The binder covers one face of the bacterial addiction module toxin RelE: a helix that runs from a mostly hydrophobic stretch into an acidic one, together with a neighboring strand and loop. All structures and binding effects described here come from computation, and none has been measured.

Target sequence: MESTFDNSEKESFKYEYVELENGNIPFIKFLDSLSIIEKAEIIAAIDELLNWLNKNEIPPQNISKHLMNGIFELRVKHFNRITRSFYFYSIGKIIIFTHGFIKKTNKIDRKEIEKAIRYKNIYLKRIHNEN

Starting binder sequence: DILKELAKVVKELMDKTKNKKLKKLLAELKSLISKVRKNGKEDDDDSKRELRKIIRKIIKALVKNDGDENEEYLEQFLDFLEKLNQ

Predicted complex (target, then binder):
Amino acid sequence: MESTFDNSEKESFKYEYVELENGNIPFIKFLDSLSIIEKAEIIAAIDELLNWLNKNEIPPQNISKHLMNGIFELRVKHFNRITRSFYFYSIGKIIIFTHGFIKKTNKIDRKEIEKAIRYKNIYLKRIHNEN
Amino acid sequence: DILKELAKVVKELMDKTKNKKLKKLLAELKSLISKVRKNGKEDDDDSKRELRKIIRKIIKALVKNDGDENEEYLEQFLDFLEKLNQ
Repeated sequence: MESTFDNSEKESFKYEYVELENGNIPFIKFLDSLSIIEKAEIIAAIDELLNWLNKNEIPPQNISKHLMNGIFELRVKHFNRITRSFYFYSIGKIIIFTHGFIKKTNKIDRKEIEKAIRYKNIYLKRIHNEN
Repeated sequence: DILKELAKVVKELMDKTKNKKLKKLLAELKSLISKVRKNGKEDDDDSKRELRKIIRKIIKALVKNDGDENEEYLEQFLDFLEKLNQ
């Protein structure tokens, strides 16, 4: 009877990145532009987010919030500034990070949301063509 | 051999840290490294995913705790995380 992995290990959420047609990965470029501490803080926040998702619980809004059109934000407070990382859900318990940026104000960044929607569409077109 | 190098870093940090939660995570990672290597699963996607999961928890523990040497270990664990993501 082979049921050990099916019973005890539901497929855990994982994360991936949008890769643009030219090979650039905006989220990696964003992470590489940050200090080692700030990059580690974002990785830690992603782990916390995945822990909430794996429990089938809604993450607290100070960690993650739905914005619009299926775009969600992961908010991270660093020592001197705030970063926001935008992501969306894909099939198979995967969240896909589109990009990140340094938040200058508390106002909604409409242009950043529009960028995330464009990157989401690029990702969805790519996985459709691979099928 | 990336797992051999990771094991060296894990042992070094285990010997230095006084943080009990971090020690527990490092022991879990040490045990998983040994299991993966013994079973020849170094290239297995599920094994890499489990290794990355524990490494992320270690990074989180290092970020939350004050330590003079934490940035050096953060850099090393971030590098291992990236190498295991390929």

This 86-residue minibinder meets the target with helices 3 and 4. Each design changes the incumbent, meaning the best binder so far, and is compared with it.

## Design 1: positions 59, 60 and 78

The changes are Ile59 to Met, Lys60 to Arg and Leu78 to Ile. On helix 3, Ile59 rests against target Ala40 and Ile43, while Lys60 touches target Ala44 and forms salt bridges with Asp47 and Glu48. On helix 4, Leu78 meets target Lys39 and Ala40.

The design underperforms in silico and is dropped. The binder shifts: Ile78 adds target Ile36, but Met59 loses target Ile43 and Arg60 keeps only the bridge to target Glu48. These losses may matter, though no single change can be blamed.

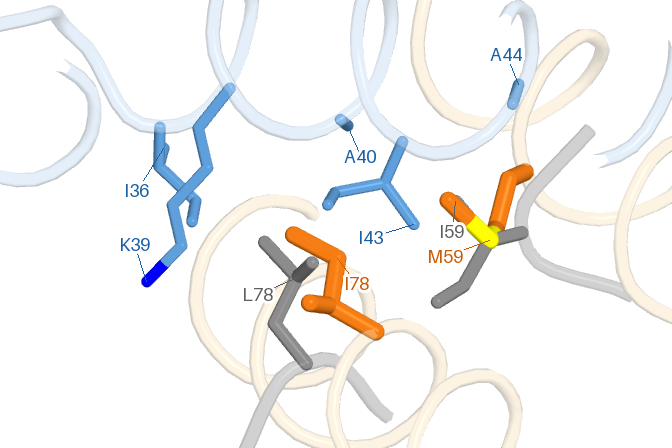
Leu78 to Ile and Ile59 to Met (old side chains gray, new orange), with target Ile36, Lys39, Ala40, Ile43 and Ala44 (blue). Only one of the repeated predictions is pictured each time, with dashes for its possible hydrogen bonds; a bond that most other predictions lack is treated as absent in the text.

## Design 2: position 85

Asn85 to Tyr alters a helix 4 residue that only grazes target Tyr17.

The change is predicted to stabilize the complex and is carried forward. Tyr85 lies against target Tyr17 and hydrogen bonds to its backbone. Binder Lys57 also gains a salt bridge with target Asp47, and binder Leu78 reaches target Ile43. The larger ring probably supplies packing that Asn cannot.

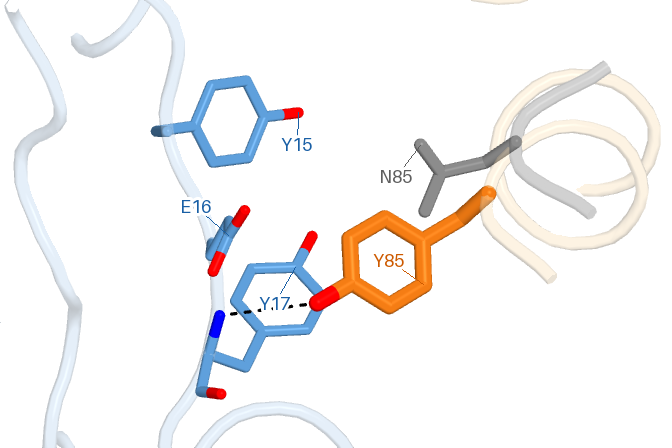
Asn85 to Tyr beside target Tyr15, Glu16 and Tyr17.

## Design 3: positions 30, 78 and 81

This design combines Lys30 to Glu, Leu78 to Val and Leu81 to Met. Lys30, on helix 2, has no lasting target contact. On helix 4, Leu78 touches target Lys39, Ala40 and Ile43, and Leu81 touches target Ile43.

The predicted gain is large, and all three changes enter the incumbent. Val78 keeps target Ala40 and Ile43, while Met81 spans target Ile43 and Asp47. The binder shifts, and its Arg52 bridges to target Asp47. Binder Arg49 leaves the like charge of target Lys14 and hydrogen bonds to target Ser12, while binder Arg56 trades target Tyr15 for Ala44. Better seating may explain the gain, but the individual contributions are unresolved.

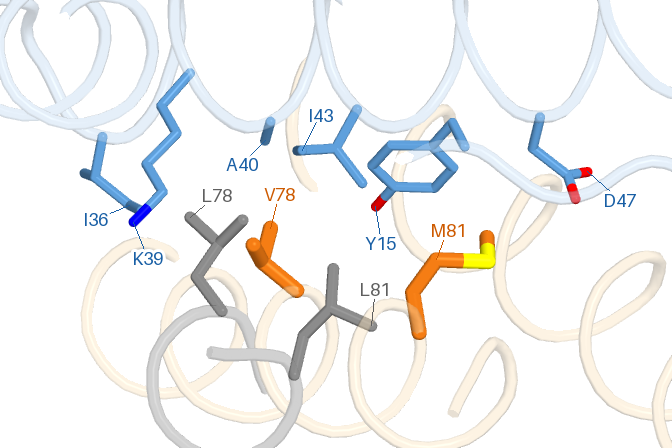
Leu78 to Val and Leu81 to Met, with target Tyr15, Ile36, Lys39, Ala40, Ile43 and Asp47.

## Design 4: positions 52, 56 and 75

Arg52 to Tyr accompanies Arg56 to Glu and Glu75 to Asp. Both helix 3 arginines bridge to target Asp47, and Arg56 also lies against target Ala44 and Glu48. Glu75, on helix 4, touches target Ile36.

The combination is computed to be strongly unfavorable and is discarded. No reliable binding arrangement emerges. Removing positive charges and adding a negative one opposite the acidic patch is a plausible cause.

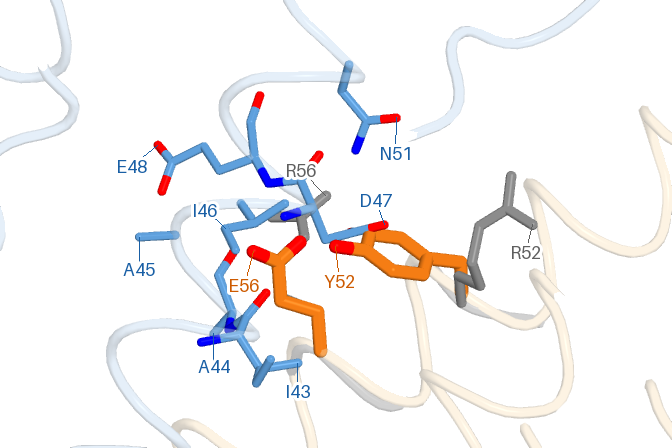
Arg56 to Glu and Arg52 to Tyr, overlaid on the earlier design's pose near target Ala44, Asp47 and Glu48.

## Design 5: position 9

Val9 to Thr affects a helix 1 residue with no persistent target contact.

The predicted effect is about neutral, so Val stays. Thr makes no lasting contact either, and its similar shape probably disturbs little.

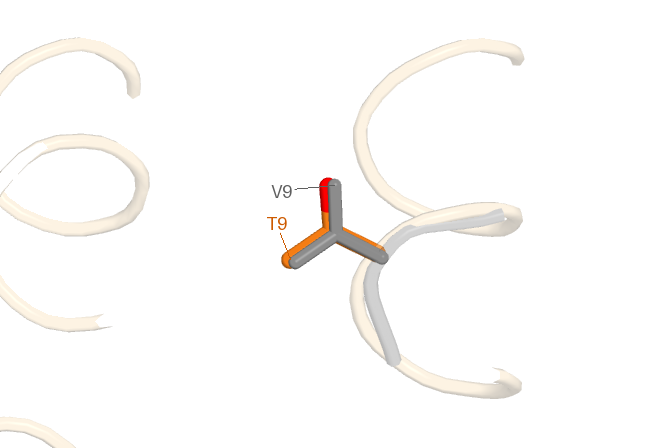
Val9 to Thr, with no target residue near enough to draw.

## Design 6: positions 45, 74 and 82

Here the changes are Asp45 to Glu, Leu74 to Asn and Glu82 to Leu. Asp45, on helix 3, brushes target Glu11 and Ser12. On helix 4, Leu74 skims target Ile36, Ile37 and Ala40, and Glu82 rests on target Ile43.

A large predicted loss leaves the incumbent in place. The binder cannot be positioned with confidence. Polar Asn may suit the hydrophobic stretch poorly, although either other change could contribute.

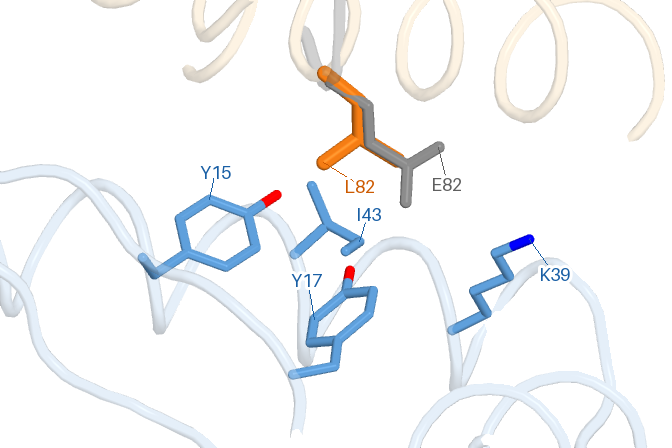
Glu82 to Leu, overlaid on the earlier design's pose near target Tyr15, Tyr17, Lys39 and Ile43.

## Design 7: position 60

Lys60 to Glu reverses the charge of a residue that bridges to target Glu48.

The change is predicted to destabilize the complex greatly, and Lys stays. Glu60 holds no stable target contact, probably because repulsion between carboxylates replaces the attraction.

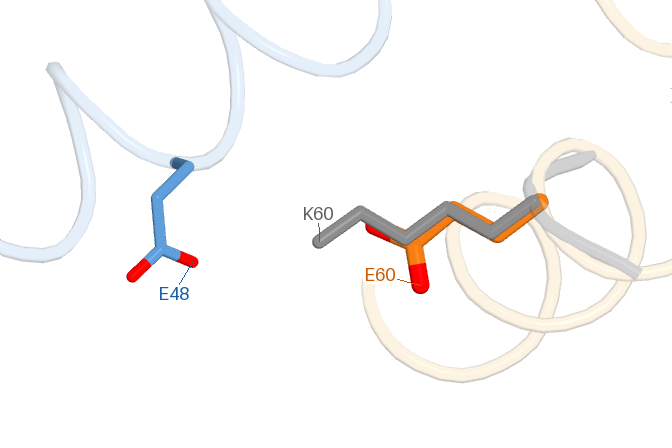
Lys60 to Glu opposite target Glu48.

## Design 8: position 74

Leu74 to Ile moves the branch point of a side chain lightly touching target Ile36, Ile37 and Ala40.

This design underperforms in silico and is set aside. Ile74 settles against target Ile36, and the contacts do not explain the loss.

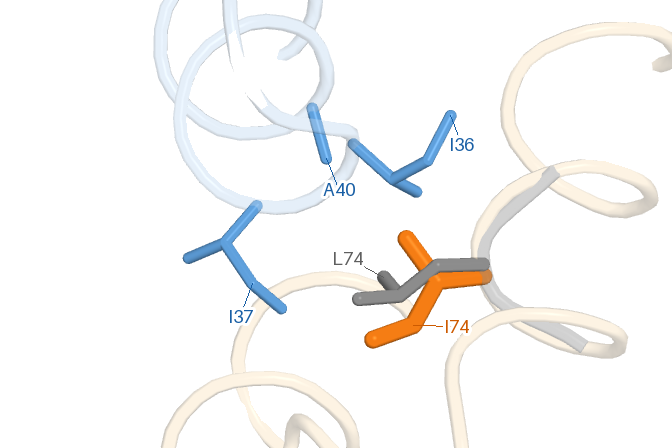
Leu74 to Ile beside target Ile36, Ile37 and Ala40.

## Design 9: positions 45, 63 and 82

Asp45 to Lys joins Val63 to Met and Glu82 to Ile. Asp45 grazes the target loop, Val63 on helix 3 meets target Glu41, and Glu82 meets target Ile43.

The set is computed to be highly unfavorable, and none of it is kept. Without a dependable pose, the cause is uncertain. Met may crowd the target helix, or losing Glu82, as in design 6, may matter.

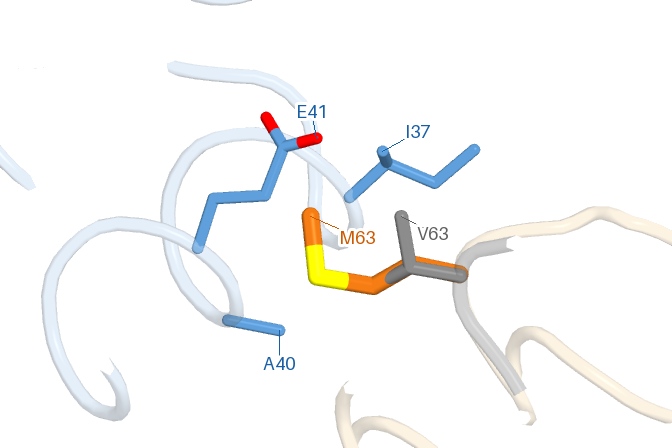
Val63 to Met, overlaid on the earlier design's pose near target Ile37, Ala40 and Glu41.

## Design 10: positions 45, 56 and 75

The changes are Asp45 to Thr, Arg56 to Trp and Glu75 to Pro. Asp45 skirts the target loop, Arg56 bridges to target Asp47, and Glu75 contacts target Ile36.

The design underperforms severely in silico, so the incumbent stands. No trustworthy pose results. Trp cannot form the salt bridge and Pro tends to disrupt helices, so either could be responsible.

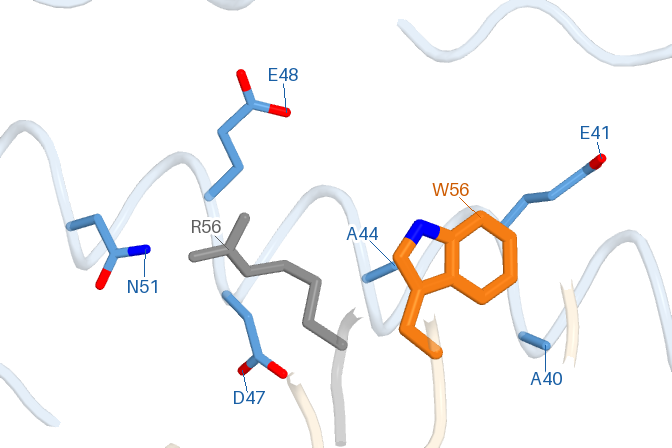
Arg56 to Trp near target Ala44, Asp47, Glu48 and Asn51.

## Design 11: positions 59, 75 and 85

This design makes Ile59 to Phe, Glu75 to Tyr and Tyr85 to Trp. Ile59 touches target Ala40, and Glu75 target Ile36. In the incumbent's pose, Tyr85 nestles among target Lys14, Tyr15, Asp47 and Leu50, hydrogen bonding to Asp47.

The result is a large predicted loss, and the changes are dropped. Phe59 adds target Ile43 and Ala44, and Tyr75 keeps target Ile36, but Trp85 loses target Lys14 and the hydrogen bond. Binder Arg56 and Lys60 release target Glu48, and binder Val63 leaves target Glu41. The added bulk may displace helix 3 from its partners.

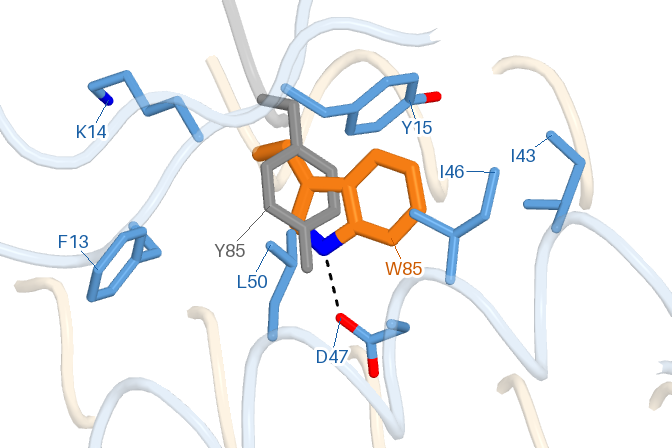
Tyr85 to Trp among target Lys14, Tyr15, Asp47 and Leu50.

## Design 12: positions 56, 75 and 78

Arg56 to Met comes with Glu75 to Phe and Val78 to Phe. Arg56 pairs with target Asp47, Glu75 touches target Ile36, and Val78 sits on target Ala40 and Ile43.

Together they are predicted to destabilize the complex sharply and are not retained. The binder's placement is uncertain. A lost charge pair and crowding at position 78 are both plausible causes.

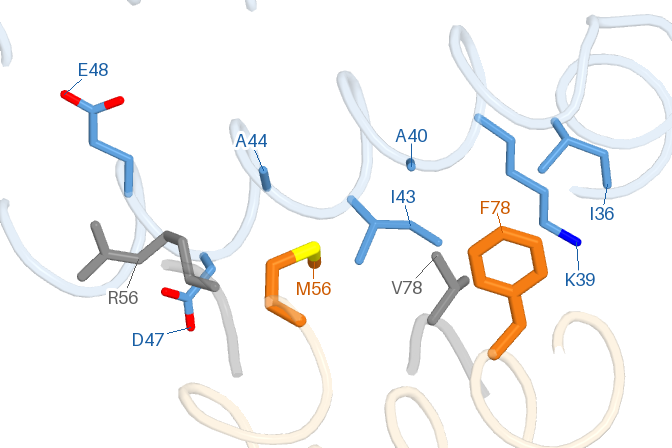
Arg56 to Met and Val78 to Phe, with target Ala40, Ile43, Ala44, Asp47 and Glu48.

## Design 13: position 85

Tyr85 to Val replaces the ring that contacts target Lys14, Tyr15, Asp47 and Leu50.

The predicted loss is large, so Tyr remains. Val85 touches target Tyr15 and makes a backbone hydrogen bond to target Lys14, but misses target Asp47 and Leu50. It seems too short to span strand and helix, and it lacks Tyr's hydroxyl.

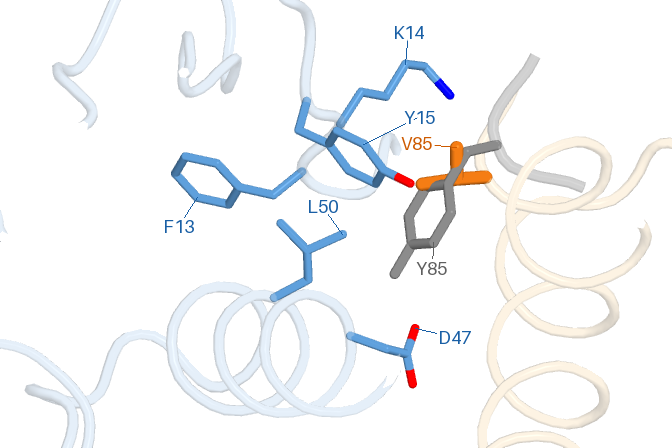
Tyr85 to Val among target Phe13, Lys14, Tyr15, Asp47 and Leu50.

## Design 14: position 46

Asp46 to Lys reverses a helix 3 charge that has no regular target partner.

The design performs about the same in silico, and Asp stays. Lys46 only brushes target Glu9, presumably too loosely for the opposite charges to help.

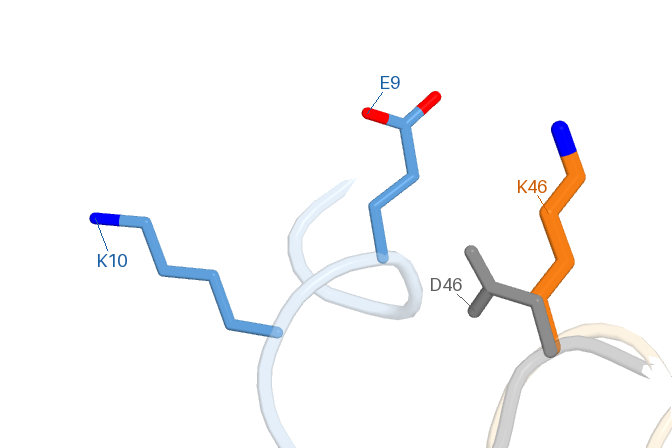
Asp46 to Lys near target Glu9 and Lys10.

## Design 15: position 60

Lys60 to Phe substitutes an aromatic ring for the partner of target Glu48.

The change is computed to be very unfavorable and is discarded. Phe60 leans on target Ala44, but this packing apparently cannot replace the salt bridge. With design 7, this suggests that the positive charge itself matters.

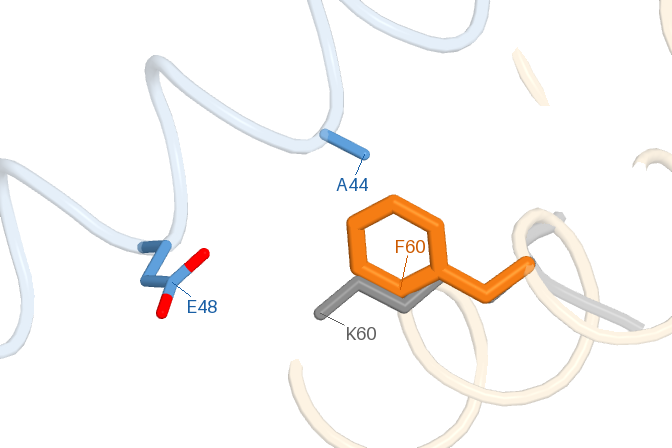
Lys60 to Phe beside target Ala44 and Glu48.

## Design 16: position 52

Arg52 to Lys keeps the charge of a residue that bridges to target Asp47.

The design underperforms by a wide margin in silico, and Arg stays. Lys52 scarcely reaches target Asp47, and a new hydrogen bond from binder Glu82 to target Tyr17 does not compensate. Arg's greater reach and broad guanidinium group probably secure the bridge.

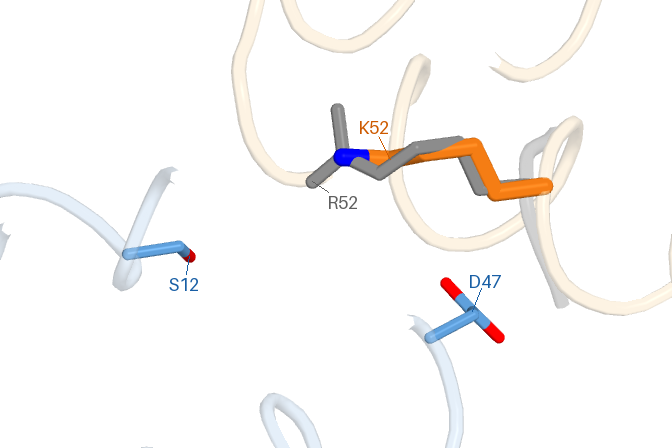
Arg52 to Lys with target Ser12 and Asp47.

## What the target wants

The best design overall is design 3, which far outperforms the start in silico and has a confidently predicted interface. It carries Lys30 to Glu, Leu78 to Val, Leu81 to Met and Asn85 to Tyr.

Final binder sequence: DILKELAKVVKELMDKTKNKKLKKLLAELESLISKVRKNGKEDDDDSKRELRKIIRKIIKALVKNDGDENEEYLEQFVDFMEKLYQ

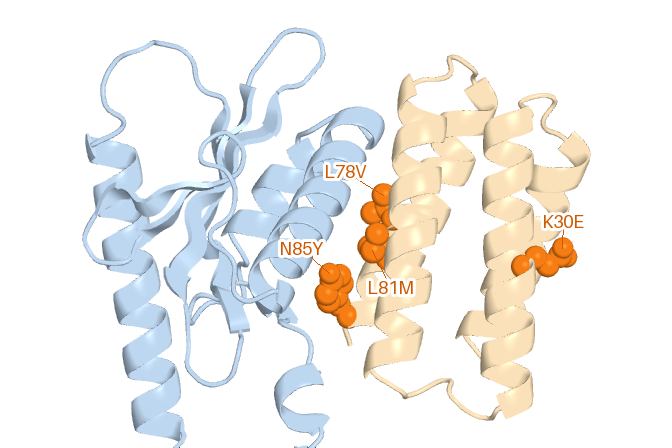
The final complex, with the target pale blue, the binder pale orange and side chains that differ from the start as orange spheres.

On helix 3, the predictions favor positive side chains facing target Asp47 and Glu48. Single changes support Arg over Lys at binder position 52, and Lys over Glu or Phe at 60. Arg56 also appears valuable, though it is only ever changed in combination. On helix 4, they favor Tyr85, whose ring spans the target's strand and helix and which hydrogen bonds to target Asp47.

Over target Ala40 and Ile43, the favored design places moderately sized nonpolar side chains: Ile59, Val78 and Met81. Nearby, binder Leu74 is preferred to Ile. The predictions argue against weakening the salt bridges or shrinking Tyr85 and, less certainly, against adding aromatic bulk at binder positions 59, 75 and 78.